Minibinder design against archaeal ribosomal protein uL24

The target is uL24, an archaeal protein of the large ribosomal subunit. Its site combines helices, loops and short stretches of strand, and is rich in arginine and lysine, with hydrophobic side chains among them.

Target sequence: MKKTTSQQARKQRKWRANAPLHKRQKMVSAPLSEEIKKKYKRNALPVRKKDTVKIMRGNMRGHTGEVVRVDLKTLKIFVHGVTAKKADGKDKERPIDPSNVQIIELSEEDKKRREVLSRKLEAK

The starting binder has 65 residues and three helices: GEEEREIARLAREIDRLLERLIEASQDEAYDFFMLVIEPAEEGGLSIEQMERLVRMMREALRRHQ

Here is the predicted structure of the unmutated complex.
């Protein structure tokens, strides 16, 4: 559904490629599980901290874990249990590309942000 | 045209504000991603939506001073 003023409808096609905010949004997005797709009627969402994801590719394929953080500068996520050990003995979180994971559970702490998600960005 | 210049200016301002928000609070920066999901799927943001977004981002940054 689209709400537009008459002067705005034609302009929307010109802006898609140059909107840096939704470029970053797309780059941090991951597919949703079928259960979540049905619930929210969407195929993908930006990954958020405290979501539960399943690794879909690589040597950790099948691992399920909570997102510890999302780095919006590098557009990588960090998942509990996905670390690499360094020579100095400390565990270092290994960055994961959001395209390689599936969101299987959304955080309950995310409920307020979901209410914002259901709202359209409107000029008022 | 003039509209394309205005869109480019707003896009640069949104990018600048987003970088500051990411440093101030990734949670609040993230909320702005949620607001643009549907407009992005429907062909992008209107100038009015971009102007509103700039005002909202500036207000969010103010809370982190």

All structures and binding outcomes here are computed predictions, with no experimental measurement behind them. Each variant is made from and compared with the incumbent, the best design up to that point. Replacements are always in the binder.

1. Leu35Phe, Leu45Phe and Ile47Val together give a poorer predicted binder than the starting design. In the original, Leu35 rests against target Leu121, Leu45 grazes target Trp15 and Leu121, and Ile47 brushes target Lys11. The variant cannot be placed reliably. The larger rings may crowd the interface, but no replacement can be singled out.

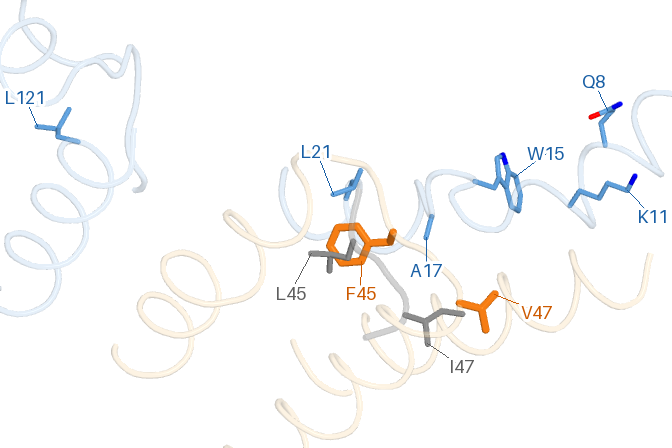
Leu45Phe and Ile47Val near target Lys11, Trp15 and Leu121, with old side chains gray, new ones orange and target residues blue. Here and below, any dashes link polar atoms that lie close in one sampled model; some don't hold up in repeat predictions, and the text doesn't count them.

2. With Glu19Asp and Ser46Thr, the variant is predicted to bind more tightly. Asp19, in helix 1, keeps the salt bridge to target Arg24 while giving up glutamate's packing there. In the loop between helices 2 and 3, Thr46 lightly meets target Gln12, Arg13, Lys14 and Ala123, where serine had no lasting partner. Binder Tyr30 also gains packing and a hydrogen bond with target Arg113. Either replacement could be responsible, and both enter the incumbent.

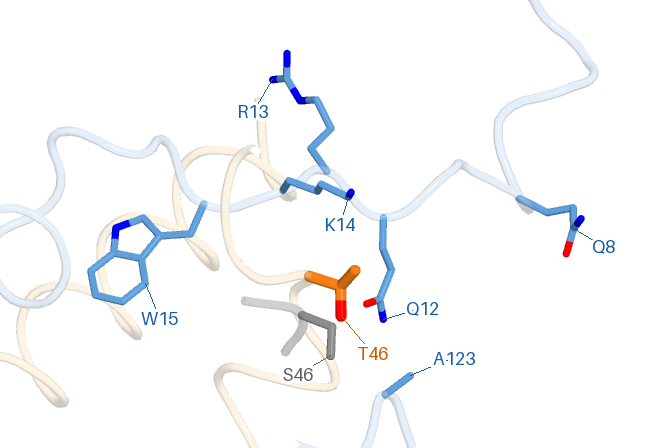
Ser46Thr beside target Gln12, Arg13, Lys14 and Ala123.

3. Leu45Met scores below the incumbent. In that loop, Leu45 forms a backbone-to-backbone hydrogen bond with target Trp15 and nestles against target Trp15 and His22. With methionine, no dependable binding arrangement emerges. Since the backbone is chemically unchanged, leucine's branched shape may be what holds the loop in position.

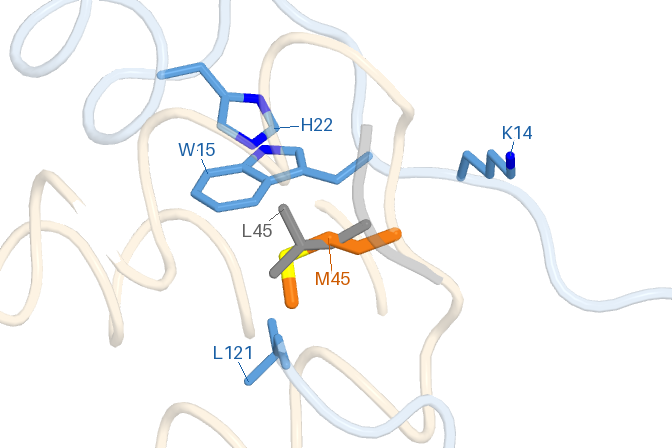
Leu45Met overlaid on the incumbent's pose, near target Trp15 and His22.

4. The combination of Glu4Lys, Ile37Glu and Gly44Met is expected to hurt. Lys4 loses glutamate's salt bridge to target Arg13. In helix 2, Ile37 lies against target Gln25, Arg42 and Pro46, whereas Glu37 only skims target Arg119 and Lys120 as the binder repositions. Met44 gains packing with target Gln12 and Arg16, which apparently does not offset the losses.

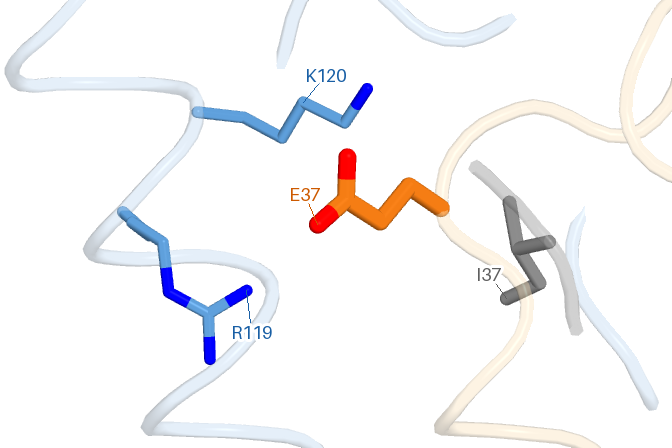
Ile37Glu near target Arg119 and Lys120, with the old binder overlaid on the new pose.

5. Asp15Asn leaves predicted binding about the same, and the incumbent stays. The neutral amide in helix 1 still touches target Pro20 but loses the salt bridge to target Arg24, and binder Leu45 loses its packing with target Trp15. That bridge seems dispensable, perhaps because binder Asp19 also pairs with Arg24.

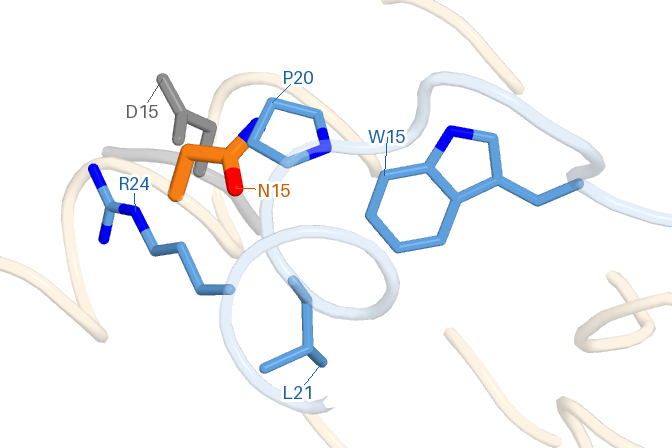
Asp15Asn beside target Pro20 and Arg24.

6. Glu48Arg is predicted to bind more weakly. Glu48, in helix 3, makes only glancing contact with target Gln12, Ala123 and Lys124, and arginine finds no stable partner. Binder Tyr30 also loses its hold on target Arg113. Reversing a charge near so basic a surface may be costly even at the periphery.

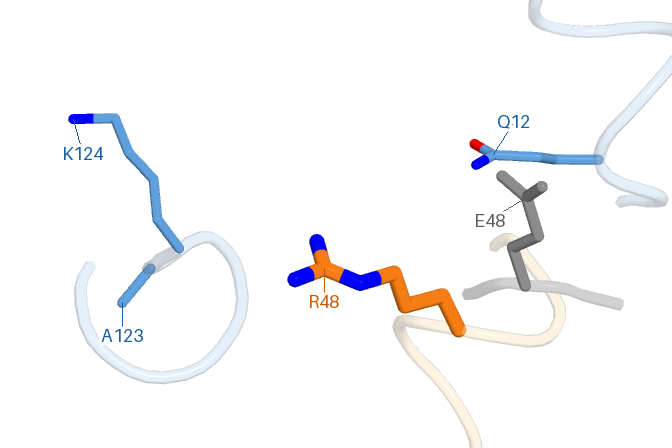
Glu48Arg near target Gln12, Ala123 and Lys124.

7. Ala40Ser with Gly44Gln makes a much poorer predicted binder. In the incumbent, Ala40 sits against target His22, and Gly44 passes close to target Lys14, Trp15 and His22. The variant has no well-defined placement. The end of helix 2 may need a small nonpolar residue, or the loop may need glycine's backbone freedom.

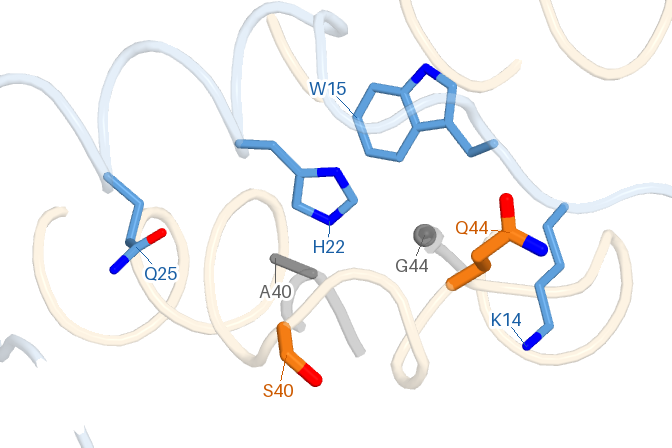
Gly44Gln and Ala40Ser overlaid on the incumbent's pose, near target Lys14, Trp15 and His22.

8. A variant carrying Met34Phe, Ala40Met and Met50Leu scores below the incumbent. Met34, in helix 2, reaches target Pro46, Arg113, Val116 and Leu117, while phenylalanine keeps only Pro46. Met40 still meets target His22, but Leu50 trades methionine's packing with target Trp15 for a faint touch on target Leu21. The binder settles differently, suggesting that these hydrophobic side chains are not interchangeable.

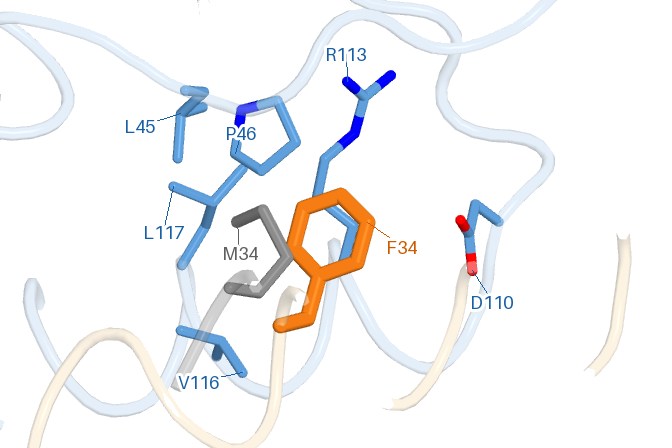
Met34Phe among target Pro46, Arg113, Val116 and Leu117.

9. Leu45Arg is expected to hurt binding. The loop loses its backbone hydrogen bond to target Trp15 and its packing with target Trp15 and His22, and the new positive charge lands near target Arg16. Repulsion may add to the cost of removing leucine. Binder Glu38 gains a salt bridge to target Arg119, but binder Met34 leaves target Pro46.

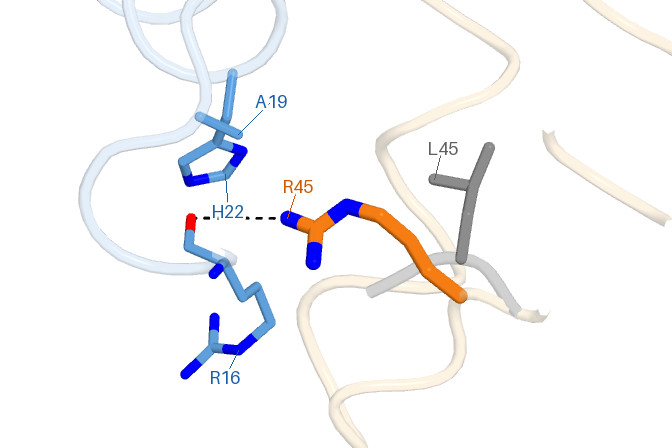
Leu45Arg near target Arg16 and His22, with the old binder overlaid on the new pose.

10. Together, Asp15Glu, Asp27Tyr and Glu38Pro are predicted to bind far more weakly. In the incumbent, these positions form salt bridges with target Arg24, Arg48 and Arg42, respectively, while the variant yields no trustworthy complex. Removing acids and putting proline inside helix 2 are both plausible causes.

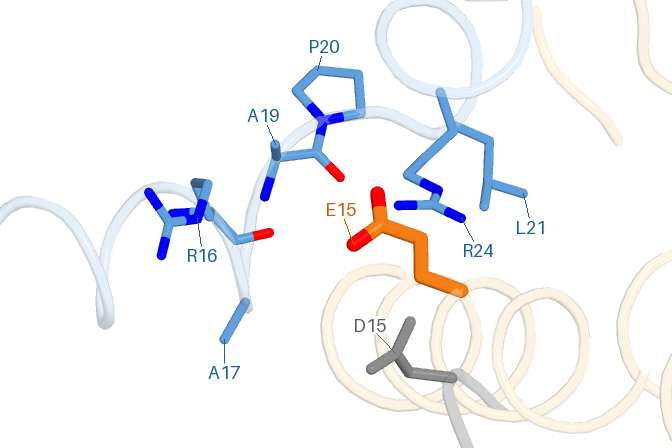
Asp15Glu near target Pro20 and Arg24.

11. Ala11Ser, Pro39Ala and Glu51Arg produce a better predicted binder. Ser11, in helix 1, keeps alanine's contact with target Trp15 and adds a hydrogen bond to target Asn18. Ala39 gives up proline's contact with target Leu121 but may make helix 2 more regular, and neither residue at 51 engages the target. As the binder moves, its Asp15 leaves target Pro20 and Arg24 for Asn18, and its Tyr30 bonds to the backbone of target Val47. The credit cannot be divided, and all three replacements are carried forward.

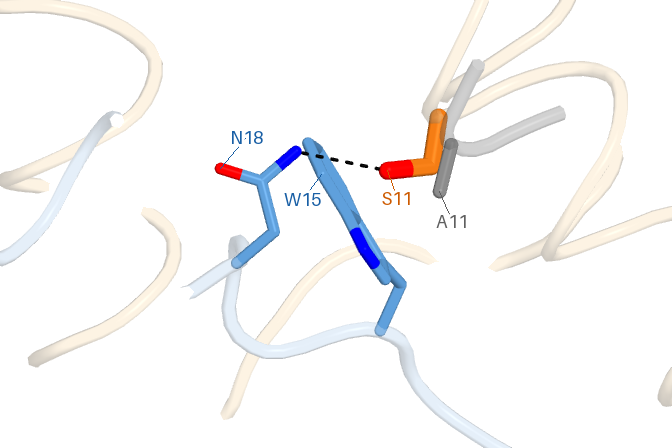
Ala11Ser beside target Trp15 and Asn18.

12. Gln26Pro is predicted to bind much more tightly and becomes the incumbent. Glutamine hydrogen-bonds to target Asp71 and the backbone of target Leu72, yet proline has no persistent target contact, so local contacts do not explain the gain. Proline suits the first turn of a helix and may stiffen the start of helix 2. Farther away, binder Ser11 gains a hydrogen bond to target Trp15, and binder Gln49 meets target Leu121.

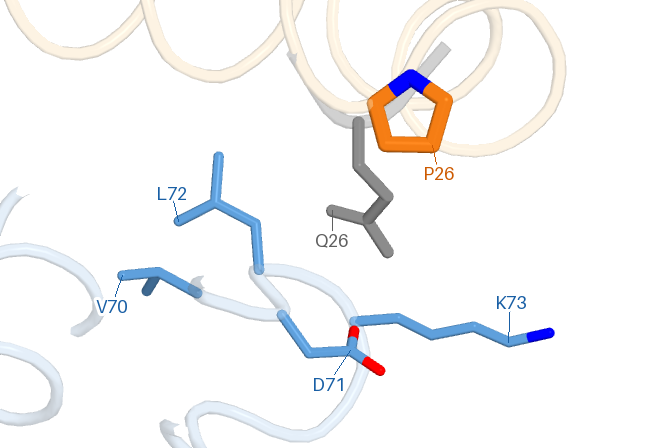
Gln26Pro near target Asp71 and Leu72.

13. Leu18Phe paired with Leu45Arg scores far below the incumbent. Phe18, in helix 1, presses against target Leu21 and Arg24, which leucine only grazes. Arg45 keeps the backbone hydrogen bond to target Trp15 but loses leucine's contact with target Leu121. The binder realigns, and its Ser11 separates from target Trp15 and Asn18. Because Leu45Arg also fares poorly alone, the effect of phenylalanine remains uncertain.

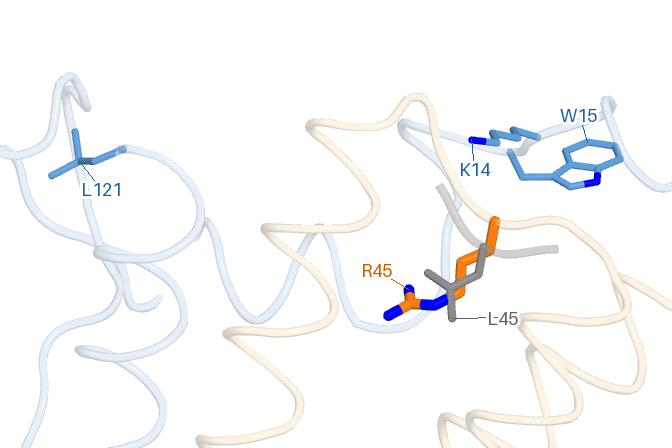
Leu45Arg near target Lys14, Trp15 and Leu121.

14. Leu35Asn gives a poorer predicted binder. From helix 2, leucine covers target Leu117, Ser118 and Leu121, and asparagine holds none of them. Binder Asp31 also loses its salt bridge to target Arg113. A short polar side chain appears ill suited to this largely hydrophobic helix face.

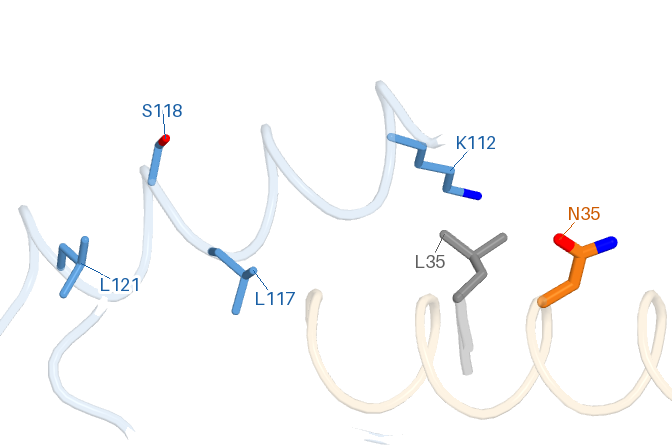
Leu35Asn facing target Leu117, Ser118 and Leu121.

15. Phe32Asp, Glu41Tyr and Met56Thr are jointly expected to hurt a great deal. In the incumbent, Phe32 lies against target Leu117, and Met56 spans target Leu117, Lys120 and Leu121. Glu41 hydrogen-bonds to target Gln25 and pairs with target Arg42. The variant's position is unresolved, plausibly because it sacrifices hydrophobic cover and a charge pair at once.

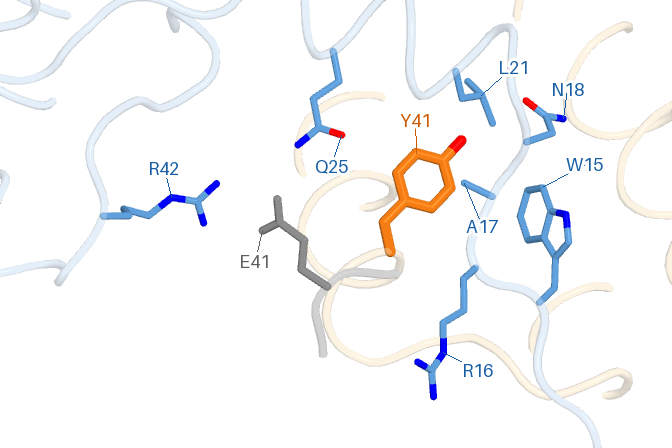
Glu41Tyr overlaid on the incumbent's pose, near target Gln25 and Arg42.

16. With Asp31Asn, Thr46Ser and Gln49Glu, the design is predicted to bind more weakly. Asn31, in helix 2, cannot keep aspartate's salt bridge to target Arg113. Ser46 only brushes target Gln12 and Lys14, where threonine fits snugly, while Glu49 preserves the contact with target Leu121. The missing charge at 31 and methyl group at 46 are both candidate causes.

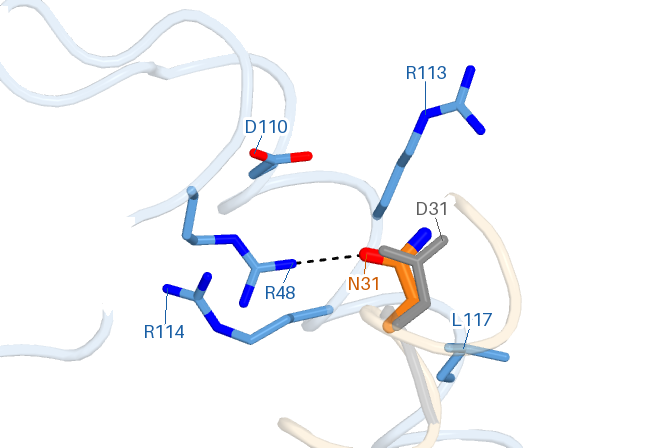
Asp31Asn near target Arg48, Arg113 and Leu117.

17. Met34Ile combined with Met50Phe scores far below the incumbent. Ile34 retains contact with target Pro46 and Arg114 and adds target Arg48, and Phe50 still meets target Trp15. These contacts do not account for the drop. Elsewhere, binder Ile37 loses target Leu21 and binder Ala40 loses target Arg16, hinting that stiffer side chains disturb the surrounding fit.

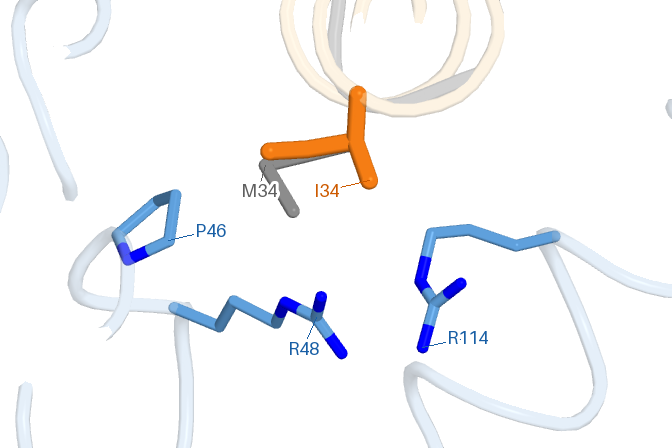
Met34Ile beside target Pro46, Arg48 and Arg114.

18. Ala40Tyr alone makes a much poorer predicted binder. Alanine tucks against target Arg16, whereas the tyrosine variant has no convincing bound position. There is probably too little room for a ring. The earlier variants containing serine or methionine here also fit a preference for small and nonpolar, although they include other replacements.

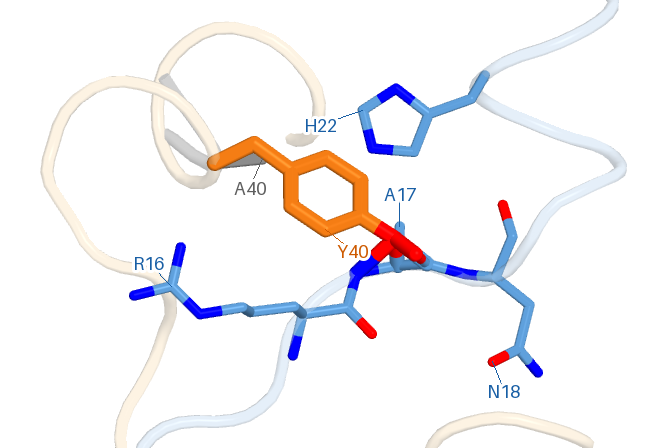
Ala40Tyr overlaid on the incumbent's pose, near target Arg16 and His22.

19. Leu45Met with Thr46Ser is predicted to bind far more weakly. Met45 keeps the backbone hydrogen bond to target Trp15 but turns from target Leu121 to lie against that tryptophan, which loses its packing with binder Ser11 and Ile14. Ser46 retains only a light touch on target Lys14. Both replacements appear in earlier unfavorable variants, and their shares here cannot be separated.

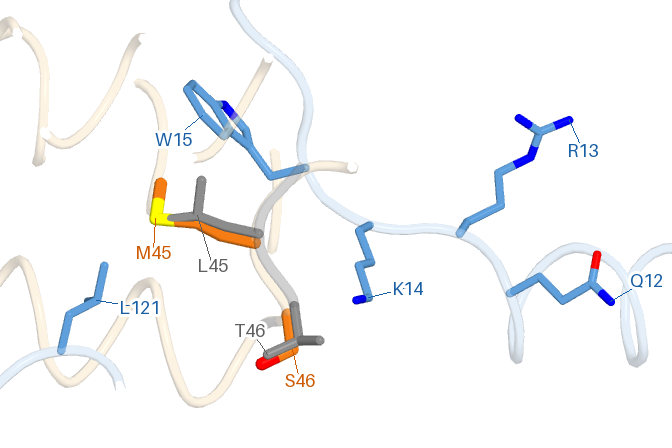
Leu45Met and Thr46Ser near target Gln12, Lys14, Trp15 and Leu121.

The best design overall is variant 12, which carries Ala11Ser, Glu19Asp, Gln26Pro, Pro39Ala, Ser46Thr and Glu51Arg. It is a far better predicted binder than the start, and its interface is modelled with confidence.

Final sequence: GEEEREIARLSREIDRLLDRLIEASPDEAYDFFMLVIEAAEEGGLTIEQMRRLVRMMREALRRHQ

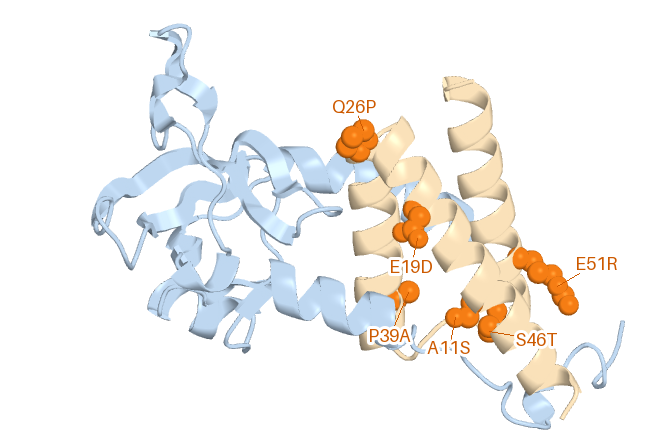
The whole final complex, with the target pale blue, the binder pale orange and side chains that differ from the start as orange spheres.

The predictions favor a binder with closely fitted hydrophobic contacts and acidic partners for the target's basic residues. Binder Phe32, Leu35 and Met56 cover the target helix bearing Leu117 and Leu121, and Leu35 has direct support from a single replacement. Binder Tyr30, Phe33 and Ile37 engage the surface around target Leu21, Gln25 and Leu72, although Tyr30 and Phe33 are never varied.

Around target Trp15, the favored binder has small, polar Ser11, flexible Met50, and a loop with Leu45 and Thr46. Leucine at 45 outperforms both methionine and arginine, and alanine is preferred at 40. Support for Ser11, Thr46, Met34 and Met50 comes only from combined replacements. Proline is strongly favored at binder position 26, probably for its effect on the backbone.

Binder Glu4, Asp19, Asp31, Glu38 and Glu41 pair with target arginines, though the neutral result for Asp15Asn suggests that not every salt bridge matters. The predictions argue against arginine at binder positions 45 and 48, a bulky ring at 40, and a short polar side chain at 35.